Q: The target is a bacterial protein of the carboxymuconolactone decarboxylase family, with this sequence: MPNKRYQQGLETMKQIHGGQAGENLINNLGEICPQITTLIIEWGFGKIMQNKVVDLKTRELAYIASLMTLGNALPQLQAHVEAALRIGATREEVIEIMTQTALCTGFPTAINAFIAVKPLLTKE

The binder is a nanobody, numbered sequentially along its chain rather than by an antibody scheme, and it starts as: EVQLVESGGGLVQAGGSLRLSCAASGFSISDSITTWYRQAPGKEREWVAAILSDGRTNYADSVKGRFTISRDNSKNTVYLQMNSLKPEDTAVYYCNVLRILGFAFNEKYWGQGTQVTVSS

Co-folded model of the target and the binder:
Amino acid sequence: MPNKRYQQGLETMKQIHGGQAGENLINNLGEICPQITTLIIEWGFGKIMQNKVVDLKTRELAYIASLMTLGNALPQLQAHVEAALRIGATREEVIEIMTQTALCTGFPTAINAFIAVKPLLTKE
Amino acid sequence: EVQLVESGGGLVQAGGSLRLSCAASGFSISDSITTWYRQAPGKEREWVAAILSDGRTNYADSVKGRFTISRDNSKNTVYLQMNSLKPEDTAVYYCNVLRILGFAFNEKYWGQGTQVTVSS
């Protein structure tokens, strides 16, 4: 039975990360960890990301800062840098957020983060 | 089986053109990021061009205006059109695909490489 929150989660995932993002997640993790897969789609994208107090661009920039700080979430950082660009953040805004976040993470974490997203941010 | 196969390399004179292909099988390249890298003998691998999941493209300064990356989702293939080739473009060219998985680019695939040789 389709859940409205789950369906909204799939649609939000499509908007932010592309049309295959949800399908690929389900196909790769859905059998092994169905509860986590459902929580990502339904709770993460279908409920939490539907809040509107902070606009989507500002939230994506905040996710970038948080993921960069973790240091072990480079695949997620790459996806959210691309998501930020897809929803209208500029290259300069992403670079500025990462630069500001480096004040908190220090150089090794910041350098690794910039290197991981370099192809997404190189101009022209 | 999941594969990336580069093709289209060869020997060409300076000023000439080549079109490289990166054909994917076993997965769809739609919503993926595809990046071309190259590695000349005795040098480190360097980034050349990328096409993002939404079709936005980025290029290294050394190839801007000469190379064009494109994607054909119906053929599951990414192309690198290389014009005005120079001897310094001589390298093995590799394609790399990052596949989106929910909210992460968790799957990374590399091709075997295709040789490009530009003679003066």
């Amino acid at each position: 039975m389709p859940n409205k929150r789950y369906q909204q989660g799939l649609e939000t995932m499509k908007q932010i990360h592309g049309g295959q993002a949800g399908e690929n997640l389900i196909n790769n993790l859905g059998e092994i960890c169905p509860q986590i897969t459902t929580l990502i789609i339904e709770w993460g994208f279908g409920k939490i990301m539907q809040n509107k107090v902070v606009d989507l661009k500002t939230r994506e920039l905040a996710y970038i800062a948080s993921l960069m700080t973790l240091g072990n979430a480079l695949p997620q950082l790459q996806a959210h840098v691309e998501a930020a660009l897809r929803i209208g953040a500029t290259r300069e805004e992403v670079i500025e957020i990462m630069t500001q976040t480096a004040l908190c993470t220090g150089f090794p974490t910041a350098i690794n983060a910039f290197i991981a997203v370099k192809p997404l941010l190189t101009k022209e | 089986e999941v594969q990336l196969v580069e093709s289209g390399g060869g020997l060409v004179q300076a000023g000439g053109s080549l079109r490289l292909s990166c054909a994917a099988s076993g997965f769809s390249i739609s919503d993926s990021i595809t990046t071309w890298y190259r590695q000349a003998p005795g040098k480190e691998r360097e980034w050349v061009a990328a096409i993002l999941s939404d079709g936005r493209t980025n290029y290294a300064d050394s190839v801007k205006g000469r190379f064009t990356i494109s994607r054909d989702n119906s053929k599951n293939t990414v192309y690198l059109q290389m014009n005005s080739l120079k001897p310094e473009d001589t390298a093995v060219y590799y394609c790399n695909v990052l596949r989106i998985l929910g909210f992460a680019f968790n799957e990374k695939y590399w091709g075997q490489g295709t040789q490009v040789t530009v003679s003066s």

What is the site like?

A: It is mostly helical, taking in target residues from M13 to L29, I40 and F45, the stretch from L74 to R86, and the tail from A116 to E124. Every structure and outcome here is computed, with nothing measured at the bench. The starting nanobody is the incumbent, the best design so far, though the model cannot place it reliably on the target.

Q: What does I100Q do, in the binder's CDR3?

A: With no reliable pose, I100 has no known partners. The mutant ranks lower. It is also unplaced, so contacts offer no explanation.

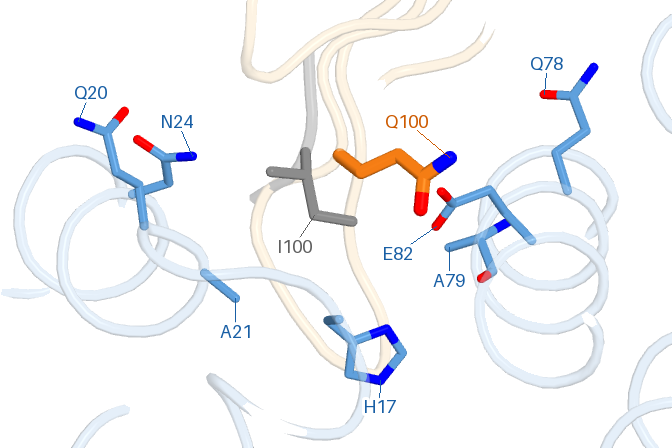
I100Q near target H17, N24 and A79, with the old side chain gray, the new one orange and target residues blue. Only one of the repeated predictions is pictured each time, with dashes for its possible hydrogen bonds; the discussion ignores those that don't recur across predictions.

Q: And R99S/F105Y, in the same loop?

A: Neither original residue has an assignable contact. Removing the charge and adding the ring hydroxyl is predicted to weaken binding, and the pose stays uncertain.

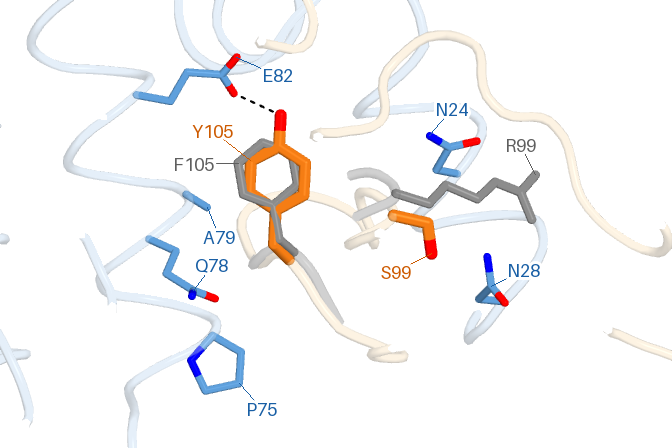
R99S/F105Y beside target N24, N28, P75 and Q78.

Q: F103G takes an aromatic ring out of CDR3. How does it fare?

A: What that ring touches is unknown. The mutant ranks below the incumbent, with no dependable structure to say why.

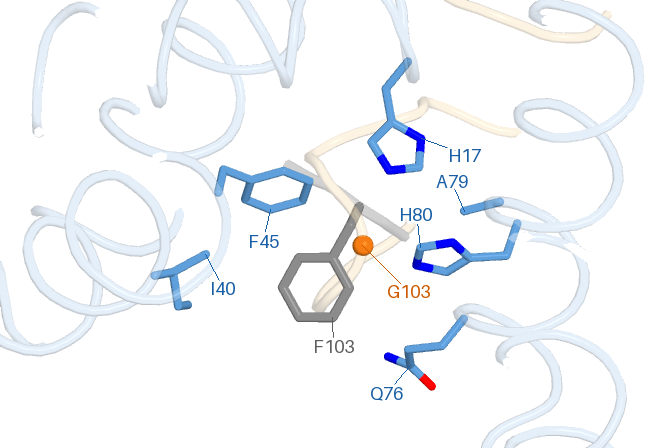
F103G with target H17, I40, F45 and H80.

Q: What about N58R/R99N/L101Q?

A: These change CDR2 and CDR3 at positions with no established partners. Predicted binding weakens, and the nanobody remains unplaced.

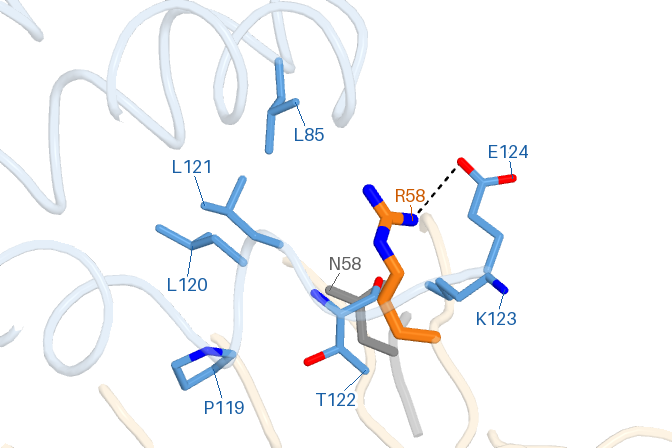
N58R alongside target P119, L120 and E124.

Q: How does L52I compare?

A: L52, in CDR2, has no defined contacts. The ranking is essentially unchanged, so the incumbent stays. I52 grazes target P119, L120 and T122, and moving a branch on a hydrophobic side chain seems to matter little here.

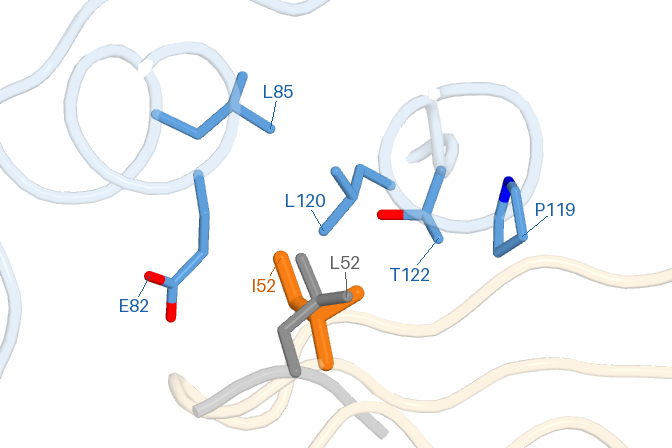
L52I near target P119, L120 and T122.

Q: What happens with S53Y/I100T?

A: The CDR2 serine and CDR3 isoleucine both lack known partners. This pair ranks lower and yields no trustworthy pose.

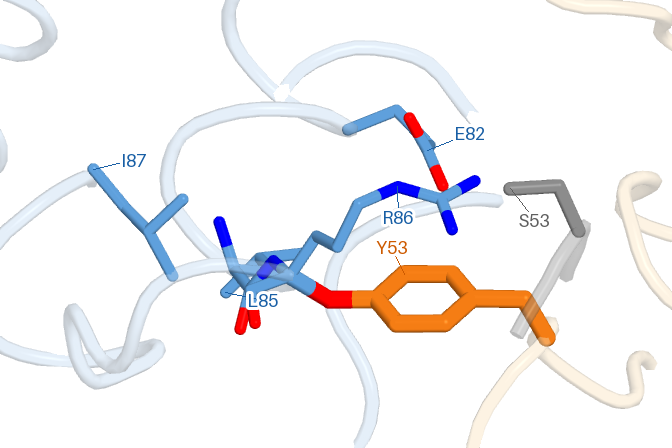
S53Y beside target E82, L85 and R86.

Q: And S30P/D31Q/L98I, across CDR1 and CDR3?

A: None of the original residues can be located against the target. Binding is predicted to weaken, and without a firm pose the cause is open.

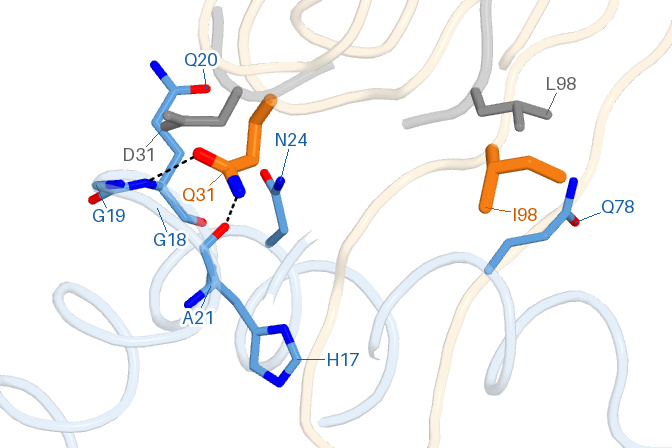
D31Q/L98I with target G18, G19, Q20 and Q78.

Q: What does F103G/N106A/K108W do?

A: All three lie in CDR3, with no contacts to go on. The mutant ranks far higher and becomes the incumbent, now with a defined pose. W108 lies against target L74, P75, Q78 and A116 and hydrogen-bonds to Q78. A106 rests on target P75, while the backbones of A106 and G103 bond to target Q76 and H80 respectively.

Tryptophan offers a broad nonpolar face plus a hydrogen-bond donor, and small neighbours plausibly let the main chain come close. F103G alone ranks lower, so the gain needs at least one of the other mutations, but neither is isolated.

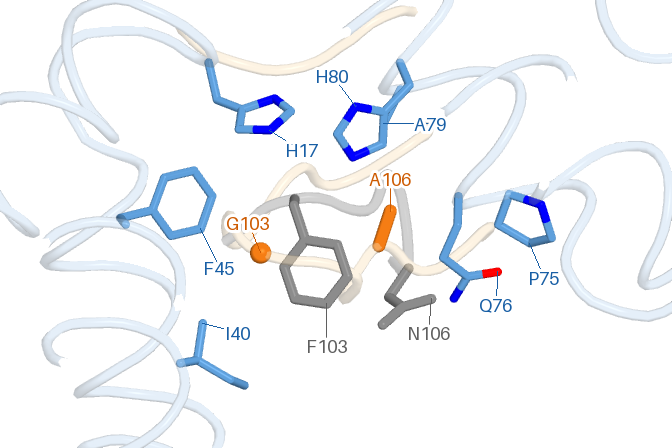
F103G/N106A near target H17, P75, Q76 and H80.

Q: How about R99L/L101G on that background?

A: In CDR3, R99 hydrogen-bonds to target N28, and L101 sits against target N24, L25 and N28, with a main-chain bond to L25. The pair is predicted to strengthen binding and is carried forward. L99 now leans on target N24, while G101 only brushes that helix. Binder D31 gains contact with target G18, A106 with target Q76, and the G103 backbone bonds to target H17. Glycine may let the loop settle better, though the mutations cannot be credited separately.

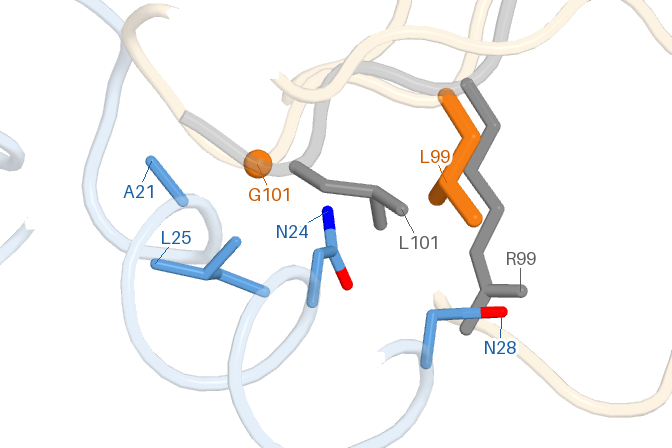
R99L/L101G against target A21, N24, L25 and N28.

Q: What does I100Q do in this setting?

A: I100 touches target H17 and A79, and its backbone bonds to target N24. The mutant ranks higher and takes over as incumbent. Q100 keeps the A79 and N24 interactions and adds a hydrogen bond to the backbone of target H17. The loop's own backbone bond to H17 passes from G103 to G102, binder I33 reaches target Q78, and F105 loses target L25.

An amide can satisfy a backbone group that isoleucine cannot. Since the same mutation ranks lower in the starting design, its value probably depends on the loop already being seated.

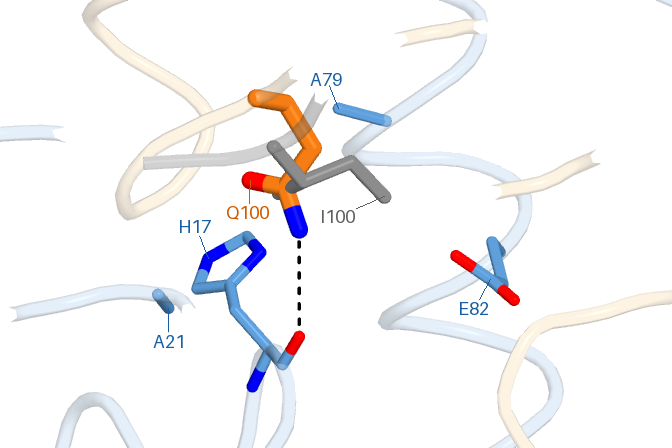
I100Q with target H17, A21, A79 and E82.

Q: And Q100Y?

A: It replaces the glutamine that bonds to the target's H17 backbone and touches A79. Predicted binding is weaker, so Q100 stays. Tyrosine hydrogen-bonds to target H17 and H80 and keeps A79 and N24, and binder F105 regains target L25. However, the side-chain bond to the H17 backbone disappears, as does G102's bond to H17. The rigid ring may disturb a fit that the flexible amide allows.

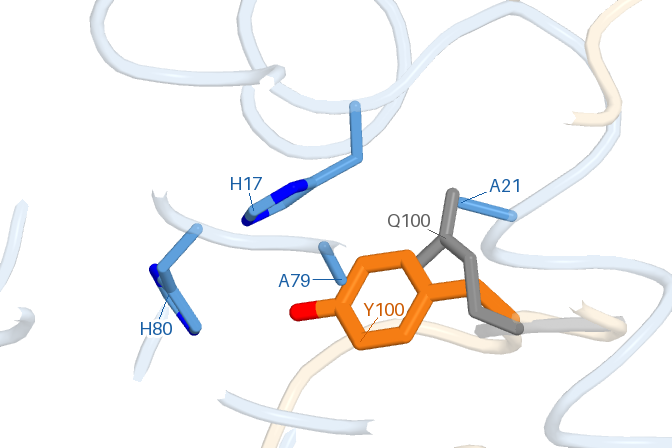
Q100Y beside target H17, A79 and H80.

Q: What comes of L98F/G103H, both in CDR3?

A: L98 nestles against target P75, Q78 and A79, and G103 now only skims target H17, Q76, A79 and H80. The mutant ranks far lower. F98 keeps leucine's partners, H103 bonds to target H80, and binder S30 bonds to target Q20. But binder I33 loses target Q78, A50 loses target P119, and the S53 backbone loses target E82. Added bulk in CDR3 may lever the other loops away, with either mutation possibly responsible.

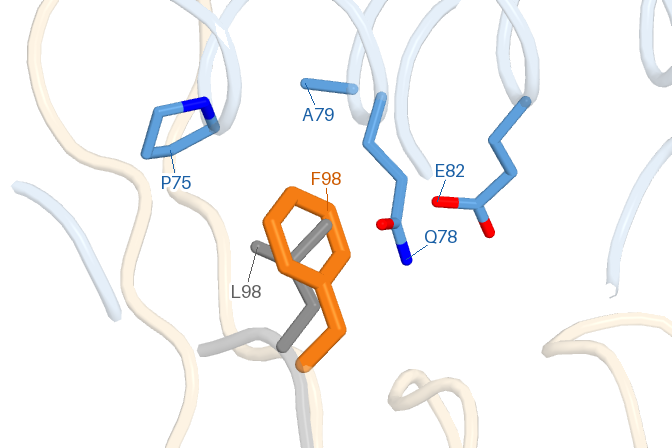
L98F among target P75, Q78, A79 and E82.

Q: How does N58M/W108Y fare?

A: N58, in CDR2, hydrogen-bonds to the backbone of target P119 and L120, while W108 covers target L74, P75, Q78 and A116. The pair is predicted to weaken binding. M58 merely touches target E124, and Y108 keeps P75 and the Q78 bond but misses L74 and A116. Binder A50 and K64 also lose target P119 and K123 respectively. Both the missing amide and the smaller ring could contribute.

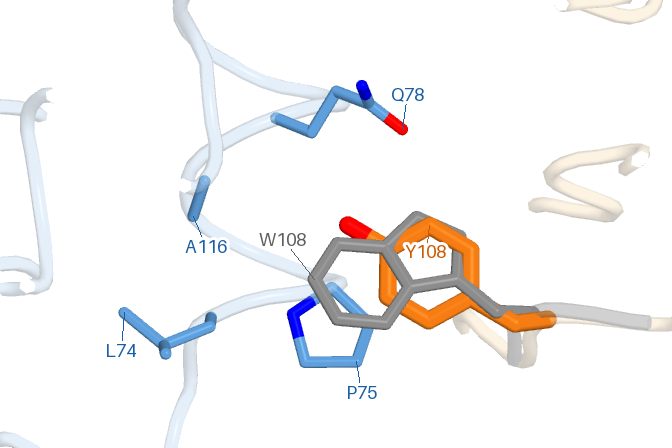
W108Y against target L74, P75, Q78 and A116.

Q: What about S53W/D54E/L98G?

A: In CDR2, S53 hydrogen-bonds to target E82 and R86, and D54 hardly reaches E82. L98 fills the spot by target P75, Q78 and A79. This combination falls far below the incumbent. W53 lies on target L85 and R86 without serine's bonds, and neither E54 nor G98 keeps a lasting contact. Binder D31 trades target Q20 for a salt bridge to R86, I33 loses target Q78, and N58 loses target L120. The salt bridge apparently cannot offset the lost hydrogen bonds and hydrophobic filling.

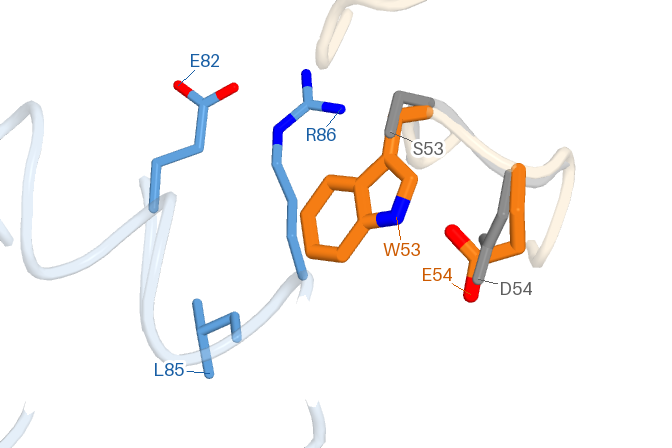
S53W/D54E near target E82, L85 and R86, with the old binder laid onto the new pose.

Q: And L98V/F105R?

A: L98 meets target P75, Q78 and A79, and F105, further along CDR3, rests on target N28 and L29. Predicted binding weakens sharply, and the model can no longer place the nanobody. Shortening one hydrophobic residue while putting a charge beside a target leucine may unseat the loop, but there are no contacts to confirm it.

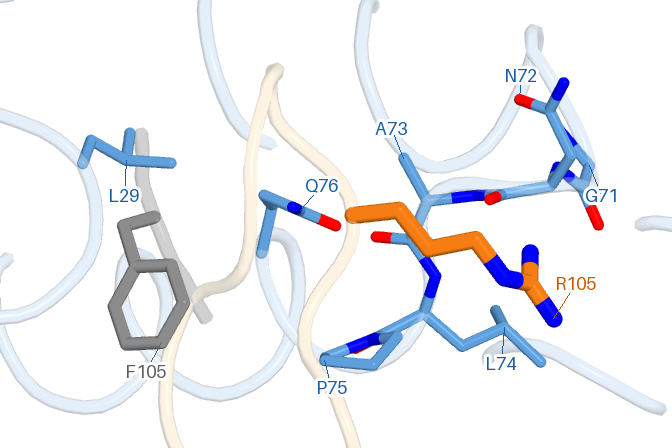
F105R near target L29, L74 and P75, with the variant laid onto the earlier design's pose.

Q: What does S28A/I33H/G101H do?

A: In CDR1, binder S28 touches target Q20, and I33 fits among target Q78, E82 and L120. G101, in CDR3, skims target M13, A21, N24 and L25. The mutant ranks much lower, and its pose shifts. The A28 backbone bonds to target Q20, H33 to the backbone of target P119, and H101 to that of target N24. Binder D31 and L98 find new partners too, but T35 loses target P119, and framework W47 loses target K118 and P119. The histidines may win local bonds at the expense of the overall fit.

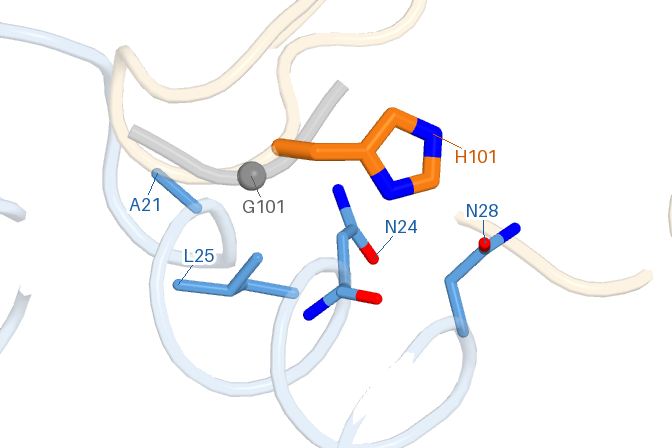
G101H beside target A21, N24, L25 and N28.

Q: Which design is best overall?

A: The one carrying R99L/I100Q/L101G/F103G/N106A/K108W, all in CDR3. It ranks far above the start and has a confidently predicted interface. Its sequence is: EVQLVESGGGLVQAGGSLRLSCAASGFSISDSITTWYRQAPGKEREWVAAILSDGRTNYADSVKGRFTISRDNSKNTVYLQMNSLKPEDTAVYYCNVLLQGGGAFAEWYWGQGTQVTVSS

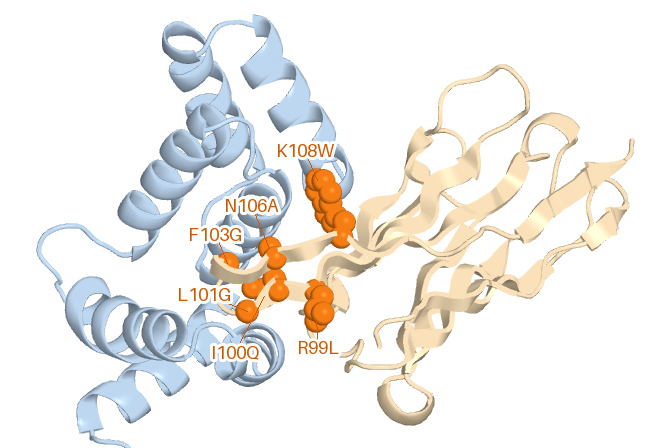
The final complex, with the target pale blue, the binder pale orange and side chains that differ from the start as orange spheres.

Q: So what does this target want from a binder?

A: The predictions favor hydrophobic cover around target P75, with tryptophan at binder 108 and leucine at 98, plus F105 against target L29 and L99 against target N24. They favor small residues at 101, 103 and 106, in a loop whose backbone bonds to target H17, N24 and Q76. Once that loop is seated, glutamine at 100 is preferred to isoleucine or tyrosine.

Outside CDR3, the favored design keeps D31 by target G19 and Q20, I33 and L52 on target L120, and T35, W47 and A50 on target P119. Small polar side chains supply hydrogen bonds, S53 to target E82 and R86 and N58 to the target's tail backbone.

The predictions disfavor mutants that put rings at 53, 101 or 103, resize L98, shrink W108, place a charge at 105, or replace I33 or N58. Those lessons come from combined mutations, so each is tentative. They also caution against trading the overall fit for a new hydrogen bond or salt bridge.